Designing a minibinder against a bacterial PemK/MazF toxin

A loop phenylalanine, with a tyrosine and two aspartates just along the chain, marks this site on a bacterial type II toxin-antitoxin system toxin of the PemK/MazF family. The binder is a helical protein of 69 residues. Every structure here, and every gain, loss or lack of effect, is a computational estimate rather than a measurement.

Target: MPIPKRGEIWLADLGFAAKTRPVLILNTPFSDSDYALYTVVPHTTSTRNSAFMVTLSVTGLKPGSFNIQGLTAVSPTVFIRKLGKLQPNQMELIEISVKKMAWVPVIFCVIRNSI

Starting design: SEEEARELLRQIEEMKAEFARQHSEASRFALRNLRRLERAFRRGKISFEEALTPFLGILAQYLRLKASQ

The two are predicted to dock like this:
Amino acid sequence: MPIPKRGEIWLADLGFAAKTRPVLILNTPFSDSDYALYTVVPHTTSTRNSAFMVTLSVTGLKPGSFNIQGLTAVSPTVFIRKLGKLQPNQMELIEISVKKMAWVPVIFCVIRNSI
Amino acid sequence: SEEEARELLRQIEEMKAEFARQHSEASRFALRNLRRLERAFRRGKISFEEALTPFLGILAQYLRLKASQ
Repeated sequence: MPIPKRGEIWLADLGFAAKTRPVLILNTPFSDSDYALYTVVPHTTSTRNSAFMVTLSVTGLKPGSFNIQGLTAVSPTVFIRKLGKLQPNQMELIEISVKKMAWVPVIFCVIRNSI
Repeated sequence: SEEEARELLRQIEEMKAEFARQHSEASRFALRNLRRLERAFRRGKISFEEALTPFLGILAQYLRLKASQ
């Protein structure tokens, strides 16, 4: 089986009440490390008006957006099959939005409120 | 930068302490993977920029696991 790589789009079963859906791979497990998770961003056809919804036209995908706020970490067992991959300029747009979200400390407040 | 790296490590330590107080499948997942991520970062296997999105991903998955219980 092929190993999922950064910038690729895979059909994935995220479980947890979510349907299978395309996900973009941002990070893979690190070489020579016991960290074994993939960081992914889900695709949705239900685009919301948000700074963290990145609308891209991707061959083989329905019209839709990558939901940056849906970013999560998963084991490789969730991946079903490869659907395609982003072009470098598309990946840049994704990375810009991810960096904007990562620099906002509000996520830590959400964690504390949920504990 | 060095300031950002120190802040990331501080946040990881705070989250590890919180998850260590919990006794759930979600907190065990988060604690285990935060330890692995921190180890990779401290050993220089990844930069601050490379660690930040996995850190956010672990926290997001914790919330999804917690919500399923």

Changes always refer to the binder, and each trial is compared with the current lead, initially the starting design.

Trial 1 makes A40V in helix 2, where alanine grazes target Phe30 and Ser33, and L63K in helix 3, where leucine grazes target Ser114. It seems that the pair is strongly unfavorable to predicted binding. Val40 packs against target Phe30, while Lys63 only brushes target Val110 and Ser114. These contacts do not explain the loss.

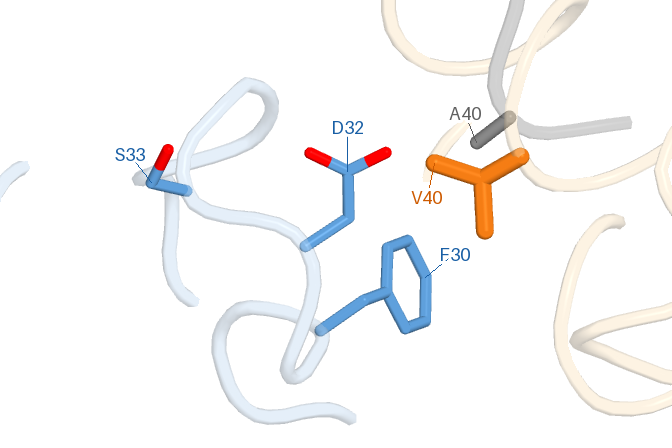
A40V beside target Phe30, Asp32 and Ser33, with the old side chain gray, the new one orange and target residues blue. Dashes in these pictures mark polar contacts in a single prediction; the text follows the consensus of the predictions, so the two can differ.

Trial 2 combines M15K, I46T, T53I and P54S. Binder Met15 has no stable contact, and Ile46 in a loop rests on target Phe30. In helix 3, Thr53 hydrogen-bonds to target Asn27, and Pro54 lies against target Asn27 and Tyr35. With these changes, the binder is predicted to bind more avidly, and all four enter the current lead. Ile53 packs on target Leu26 and Thr39, with a backbone hydrogen bond to the latter. Ser54 now bonds to target Asn27 and joins Thr46 against Phe30, while Lys15 stays free. The likely benefit is added nonpolar packing with the Asn27 bond preserved, though no change is tested alone.

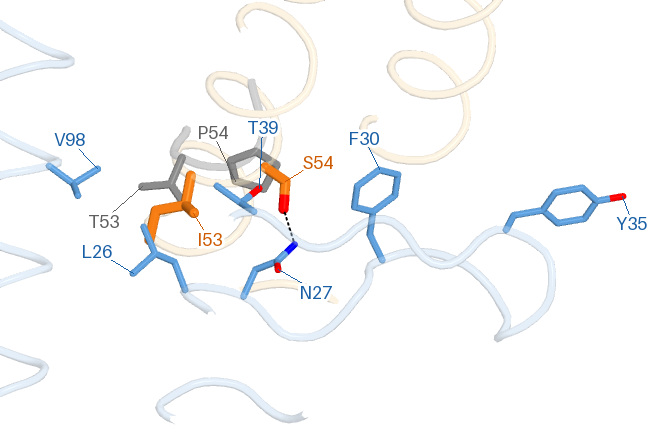
T53I and P54S among target Leu26, Asn27, Phe30, Tyr35, Thr39 and Val98.

Trial 3 brings E14Q, E18T and F19L, at helix 1 positions with no lasting contact in the current lead, and L52K, whose leucine skims target Trp103. When introduced together, they severely impair predicted binding. No reliable pose emerges. A charge beside the tryptophan may be costly, or replacing Phe19 may loosen the binder's fold.

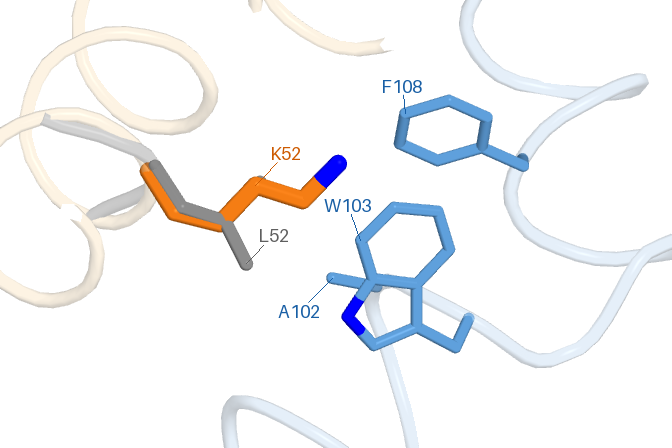
L52K, overlaid on the earlier pose, near target Ala102, Trp103 and Phe108.

Trial 4 pairs E4I with I53E. Binder Glu4 rests on target Trp103, and Ile53 on target Leu26 and Thr39. The pair appears highly unfavorable to modelled binding, and the binder cannot be placed with confidence. Glutamate at 53 would bring a charge against a leucine, a plausible penalty, though E4I may contribute.

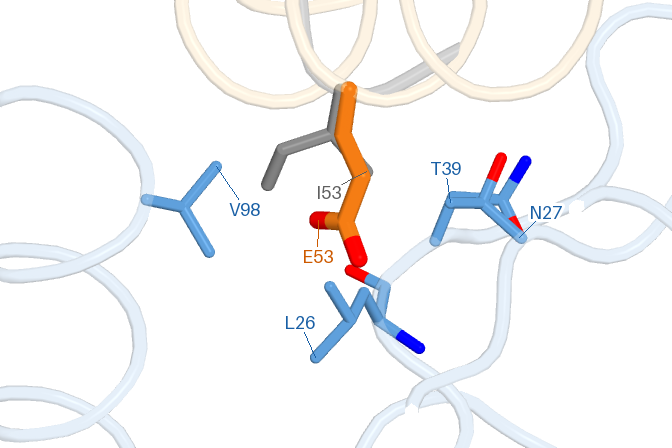
I53E, overlaid on the earlier pose, near target Leu26, Asn27, Thr39 and Val98.

Trial 5 makes E50P and Y62L in helix 3. Binder Glu50 hydrogen-bonds to the backbone of target Thr28, and Tyr62 has no regular partner. This variant is expected to bind less avidly. Pro50 makes a backbone bond to target Asn27 instead, Leu62 stays free, and Ile53 loses its bond to target Thr39. Proline has no polar side chain to offer Thr28 and may alter how the helix sits.

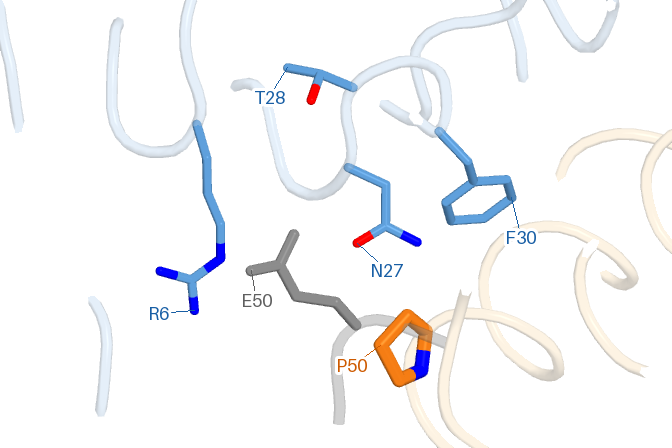
E50P beside target Arg6, Asn27, Thr28 and Phe30.

Trial 6 applies L37V and L56E to binder leucines that pack on target Phe30 and Ala102, respectively. In this binder, they sharply impair predicted binding. The pose is uncertain, but valine shortens the reach toward the ring and glutamate would put a charge on a nonpolar surface. Either could be responsible.

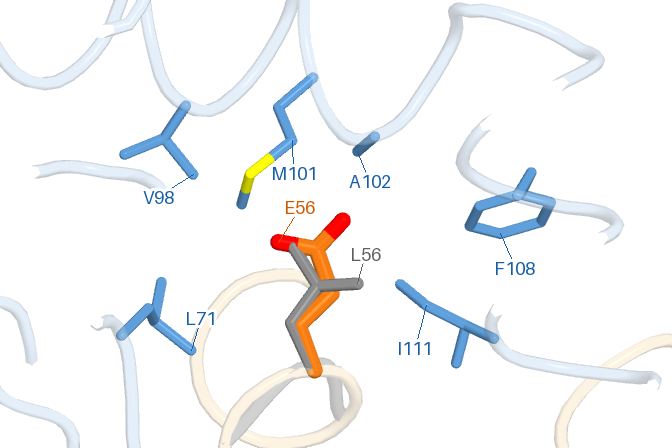
L56E, overlaid on the earlier pose, near target Leu71, Val98, Met101, Ala102, Phe108 and Ile111.

Trial 7 tries L37I and A60Y, where the binder's leucine meets target Phe30 and its alanine meets target Leu71. These seem very unfavorable to computed binding. Both new residues keep those partners, but the binder shifts and helix 2 loses contacts with target Tyr35 and Leu37. Tyrosine may be too bulky for a place that alanine fills.

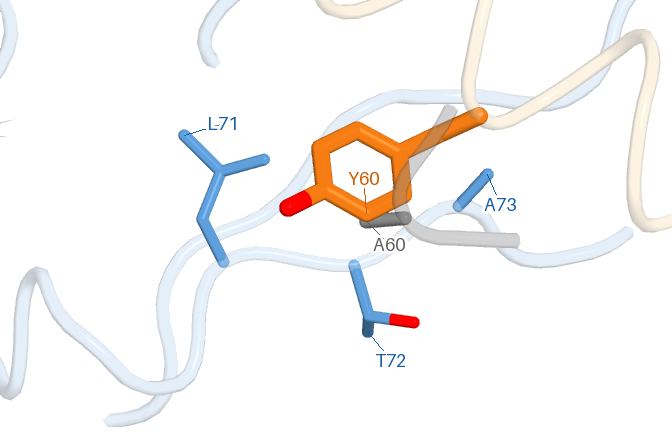
A60Y against target Leu71, Thr72 and Ala73.

Trial 8 makes E4L and R64K. Binder Glu4 touches target Trp103, while Arg64 in helix 3 bonds to the backbone of target Leu14 and lies on Phe16. With both, the binder is predicted to bind far less avidly. Leu4 only grazes target Val106, and Lys64 only grazes target Gly70 and Thr72. Lysine keeps the charge, so arginine's reach and flat, hydrogen-bonding tip may be what is missed, along with the Trp103 contact.

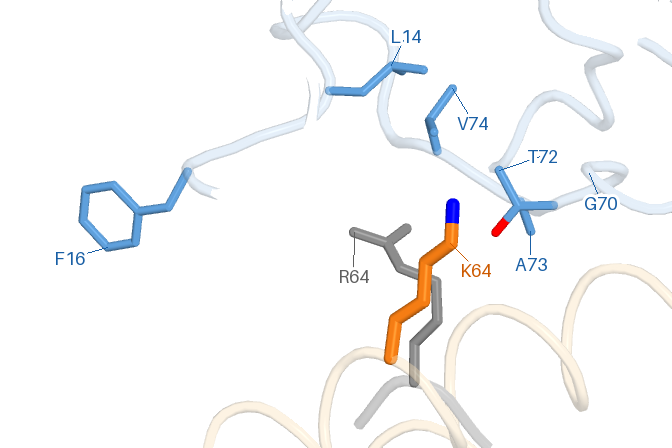
R64K among target Leu14, Phe16, Gly70, Thr72, Ala73 and Val74.

Trial 9 combines Q22I, R36V, L56Y and K66Y. Binder Arg36 in helix 2 packs on target Phe30 and Tyr35, Leu56 packs on target Ala102, and the other two lack steady partners. The set greatly impairs modelled binding. Val36 touches target Asp34 and Tyr35, Tyr56 meets target Ile107, and positions 22 and 66 stay free. Valine cannot complement the aspartate's charge, and tyrosine may not fit where leucine does.

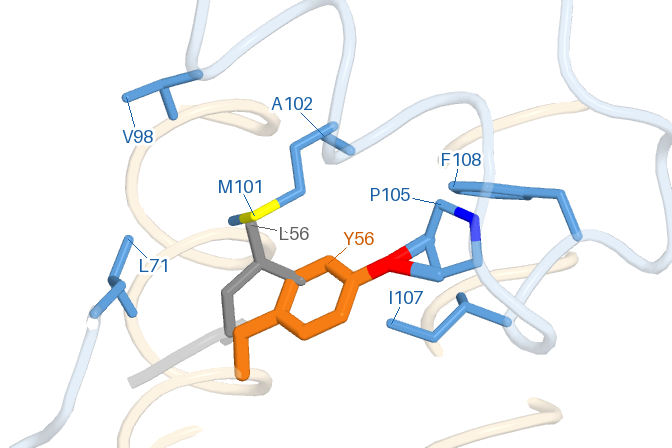
L56Y near target Leu71, Val98, Met101, Ala102, Pro105, Ile107 and Phe108.

Trial 10 introduces E7N, A40N, F55L and A60S. Binder Ala40 sits on target Phe30 and Ala60 on target Leu71, while Glu7 and Phe55 have no persistent contact. It seems that the group is strongly unfavorable to predicted binding. Ser60 bonds to the backbone of target Leu71, and the other new residues make no lasting contact. Binder positions 36, 37, 40 and 46 all lose their packing on target Phe30, which probably outweighs the added hydrogen bonds.

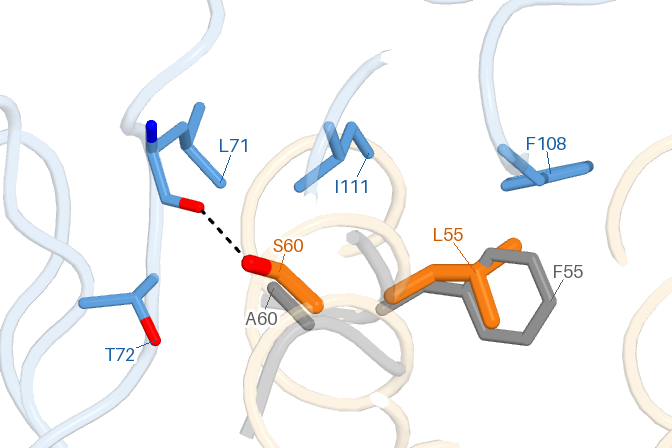
A60S and F55L near target Leu71, Thr72, Phe108 and Ile111.

Trial 11 makes E4A, E18D, E49S and I53Q. Binder Glu4 touches target Trp103, Glu18 is free, Glu49 forms a salt bridge with target Lys99, and Ile53 covers target Leu26 and Thr39. The variant is expected to bind much less avidly, and its placement is unresolved. As in trial 4, a polar residue at 53 comes with the loss of Glu4, so their effects cannot be separated.

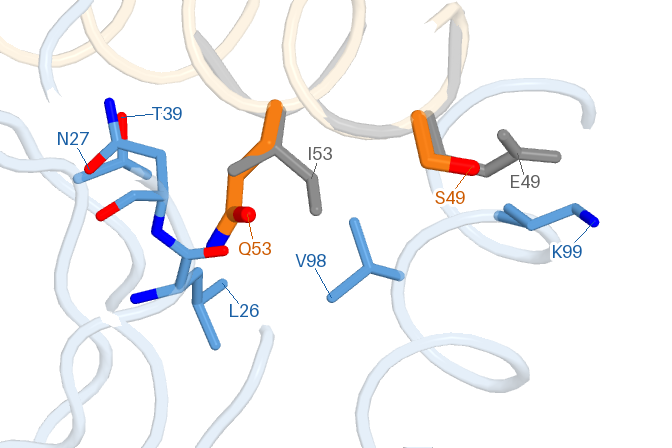
I53Q and E49S, overlaid on the earlier pose, near target Leu26, Asn27, Thr39, Val98 and Lys99.

Trial 12 applies N33Q, L56I, A60V and R64I. The original residues contact target Leu37, Ala102, Leu71 and the Leu14 and Phe16 pair, respectively. Together the changes heavily impair computed binding. In a displaced pose, Gln33 bonds to the backbone of target Phe30, Ile56 keeps Ala102, Val60 touches Leu71 and Thr72, and Ile64 touches Ala73. Side chains branched close to the backbone suit helices poorly and may unsettle helix 3, and isoleucine cannot replace arginine's hydrogen bond.

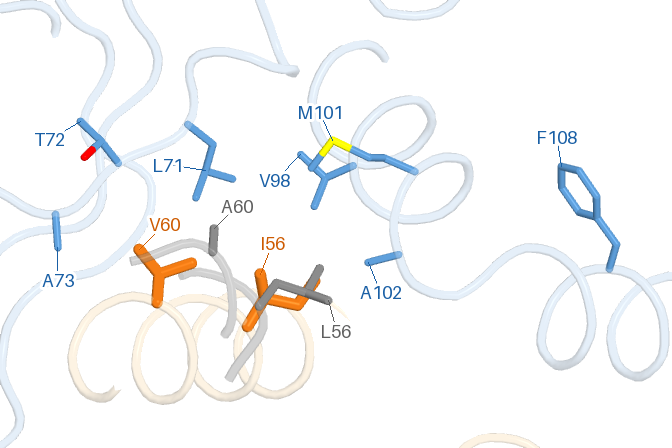
L56I and A60V among target Leu71, Thr72, Ala73, Val98, Met101, Ala102 and Phe108.

Trial 13 combines F19Y, F29Y, L37R and L59K. Binder Phe29 packs on target Leu37, binder Leu37 packs on target Phe30, and Phe19 and Leu59 have no stable partner. These appear very unfavorable to predicted binding. The binder moves, with Tyr29 on target Tyr35 and Tyr19 free. Arg37 keeps target Phe30 and bonds to Asn27 and Thr28, while Lys59 reaches target Ile111 and Ile115. The new contacts seem poor compensation for the bonds lost at binder positions 50 and 53.

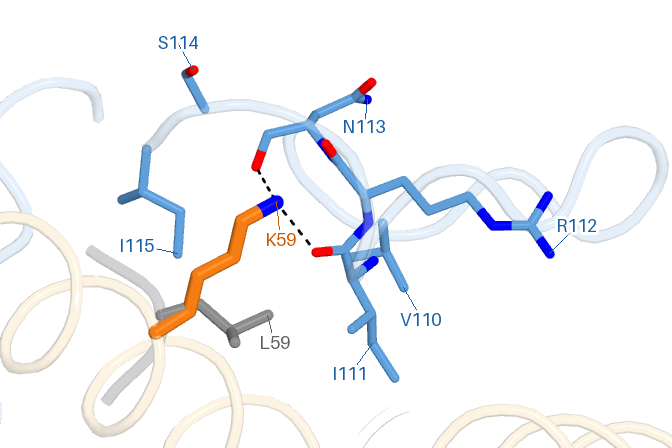
L59K beside the target stretch from Val110 to Ile115.

Trial 14 pairs L37K, at the leucine against target Phe30, with Y62L, at a tyrosine without steady contact. With them, the binder is predicted to bind far less avidly. The pose changes, Lys37 finds no partner, and Leu62 arrives at target Phe30. Every replacement of binder Leu37 has accompanied a large loss, suggesting that both its shape and its nonpolar character matter.

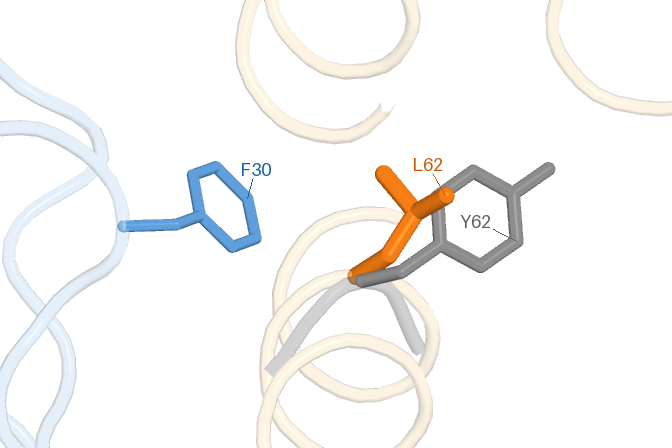
Y62L near target Phe30, with the old binder overlaid on the new pose.

Trial 15 makes E50Q and R64Y, replacing side chains that bond to the backbones of target Thr28 and Leu14, respectively. The pair impairs modelled binding. Gln50 merely brushes target Arg6, Tyr64 packs on target Leu37 and Ala73, and the shifted binder loses its helix 2 contacts with target Leu37. The tyrosine may compete for that surface, and neither original hydrogen bond survives.

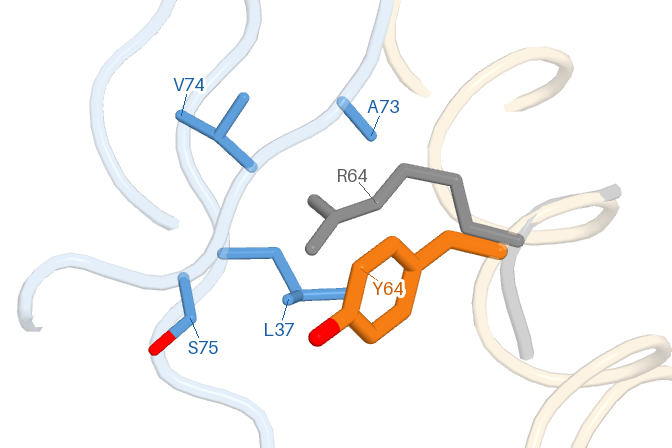
R64Y near target Leu37, Ala73, Val74 and Ser75, with the old binder overlaid on the new pose.

Trial 16 makes R10Q, at a helix 1 position with no regular contact, and E50N, at the glutamate bonded to target Thr28. It seems that the pair is favorable to predicted binding, and both join the current lead. Asn50 keeps the bond and adds packing on target Asn27 and Thr28, while Gln10 stays free. Binder Arg36 gains a salt bridge with target Asp34, as Glu49 loses its bridge with target Lys99. The shorter amide probably fits the loop more closely, although R10Q may help indirectly.

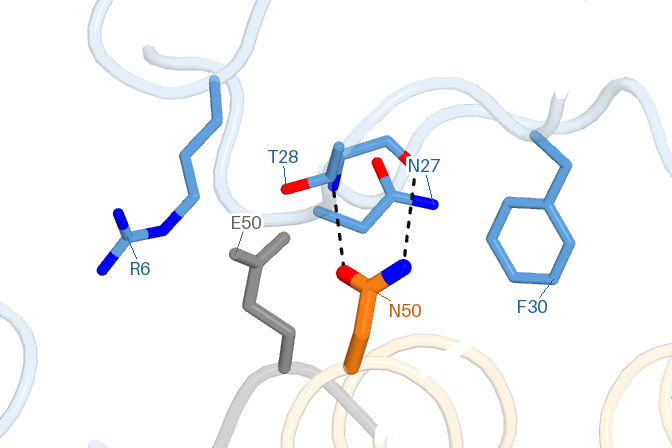
E50N beside target Arg6, Asn27, Thr28 and Phe30.

The best design overall comes from trial 16 and carries R10Q, M15K, I46T, E50N, T53I and P54S. It is predicted to bind far better than the starting design, with a confidently modelled interface.

Final design: SEEEARELLQQIEEKKAEFARQHSEASRFALRNLRRLERAFRRGKTSFENALISFLGILAQYLRLKASQ

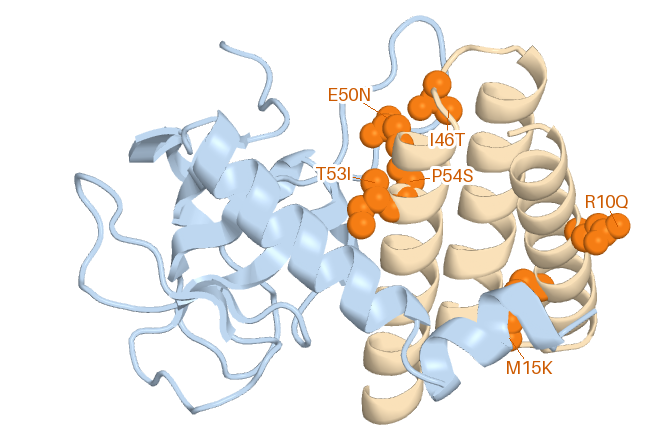
The final complex, with the target pale blue, the binder pale orange and side chains that differ from the start as orange spheres.

The predictions favor a binder that holds the target loop from Leu26 to Tyr35 between helices 2 and 3. Binder Leu37, Ala40 and Thr46 gather around target Phe30, while Arg36, Leu37, Ser54 and Ile58 meet target Tyr35. Arginines at 36 and 39 complement target Asp34, and Phe29 and Asn33 cover target Leu37. In helix 3, the favored arrangement has short polar residues at 50 and 54 for target Thr28 and Asn27, and nonpolar isoleucine at 53 for target Leu26 and Thr39. Further along, binder Gly57 bonds backbone to backbone with target Ala73, small Ala60 fits against Leu71, and Gln61 and Arg64 bond to Thr72 and the Gly70 backbone.

The predictions disfavor charged or strongly polar residues at 53 and 56, extra bulk at 40 and 60, and replacing binder Glu4, Leu37, Leu56 or Arg64, even with similar residues. All of these were tested alongside other changes, so each is a caution rather than an isolated effect. New contacts that come with a displaced binder consistently accompany weaker predicted binding.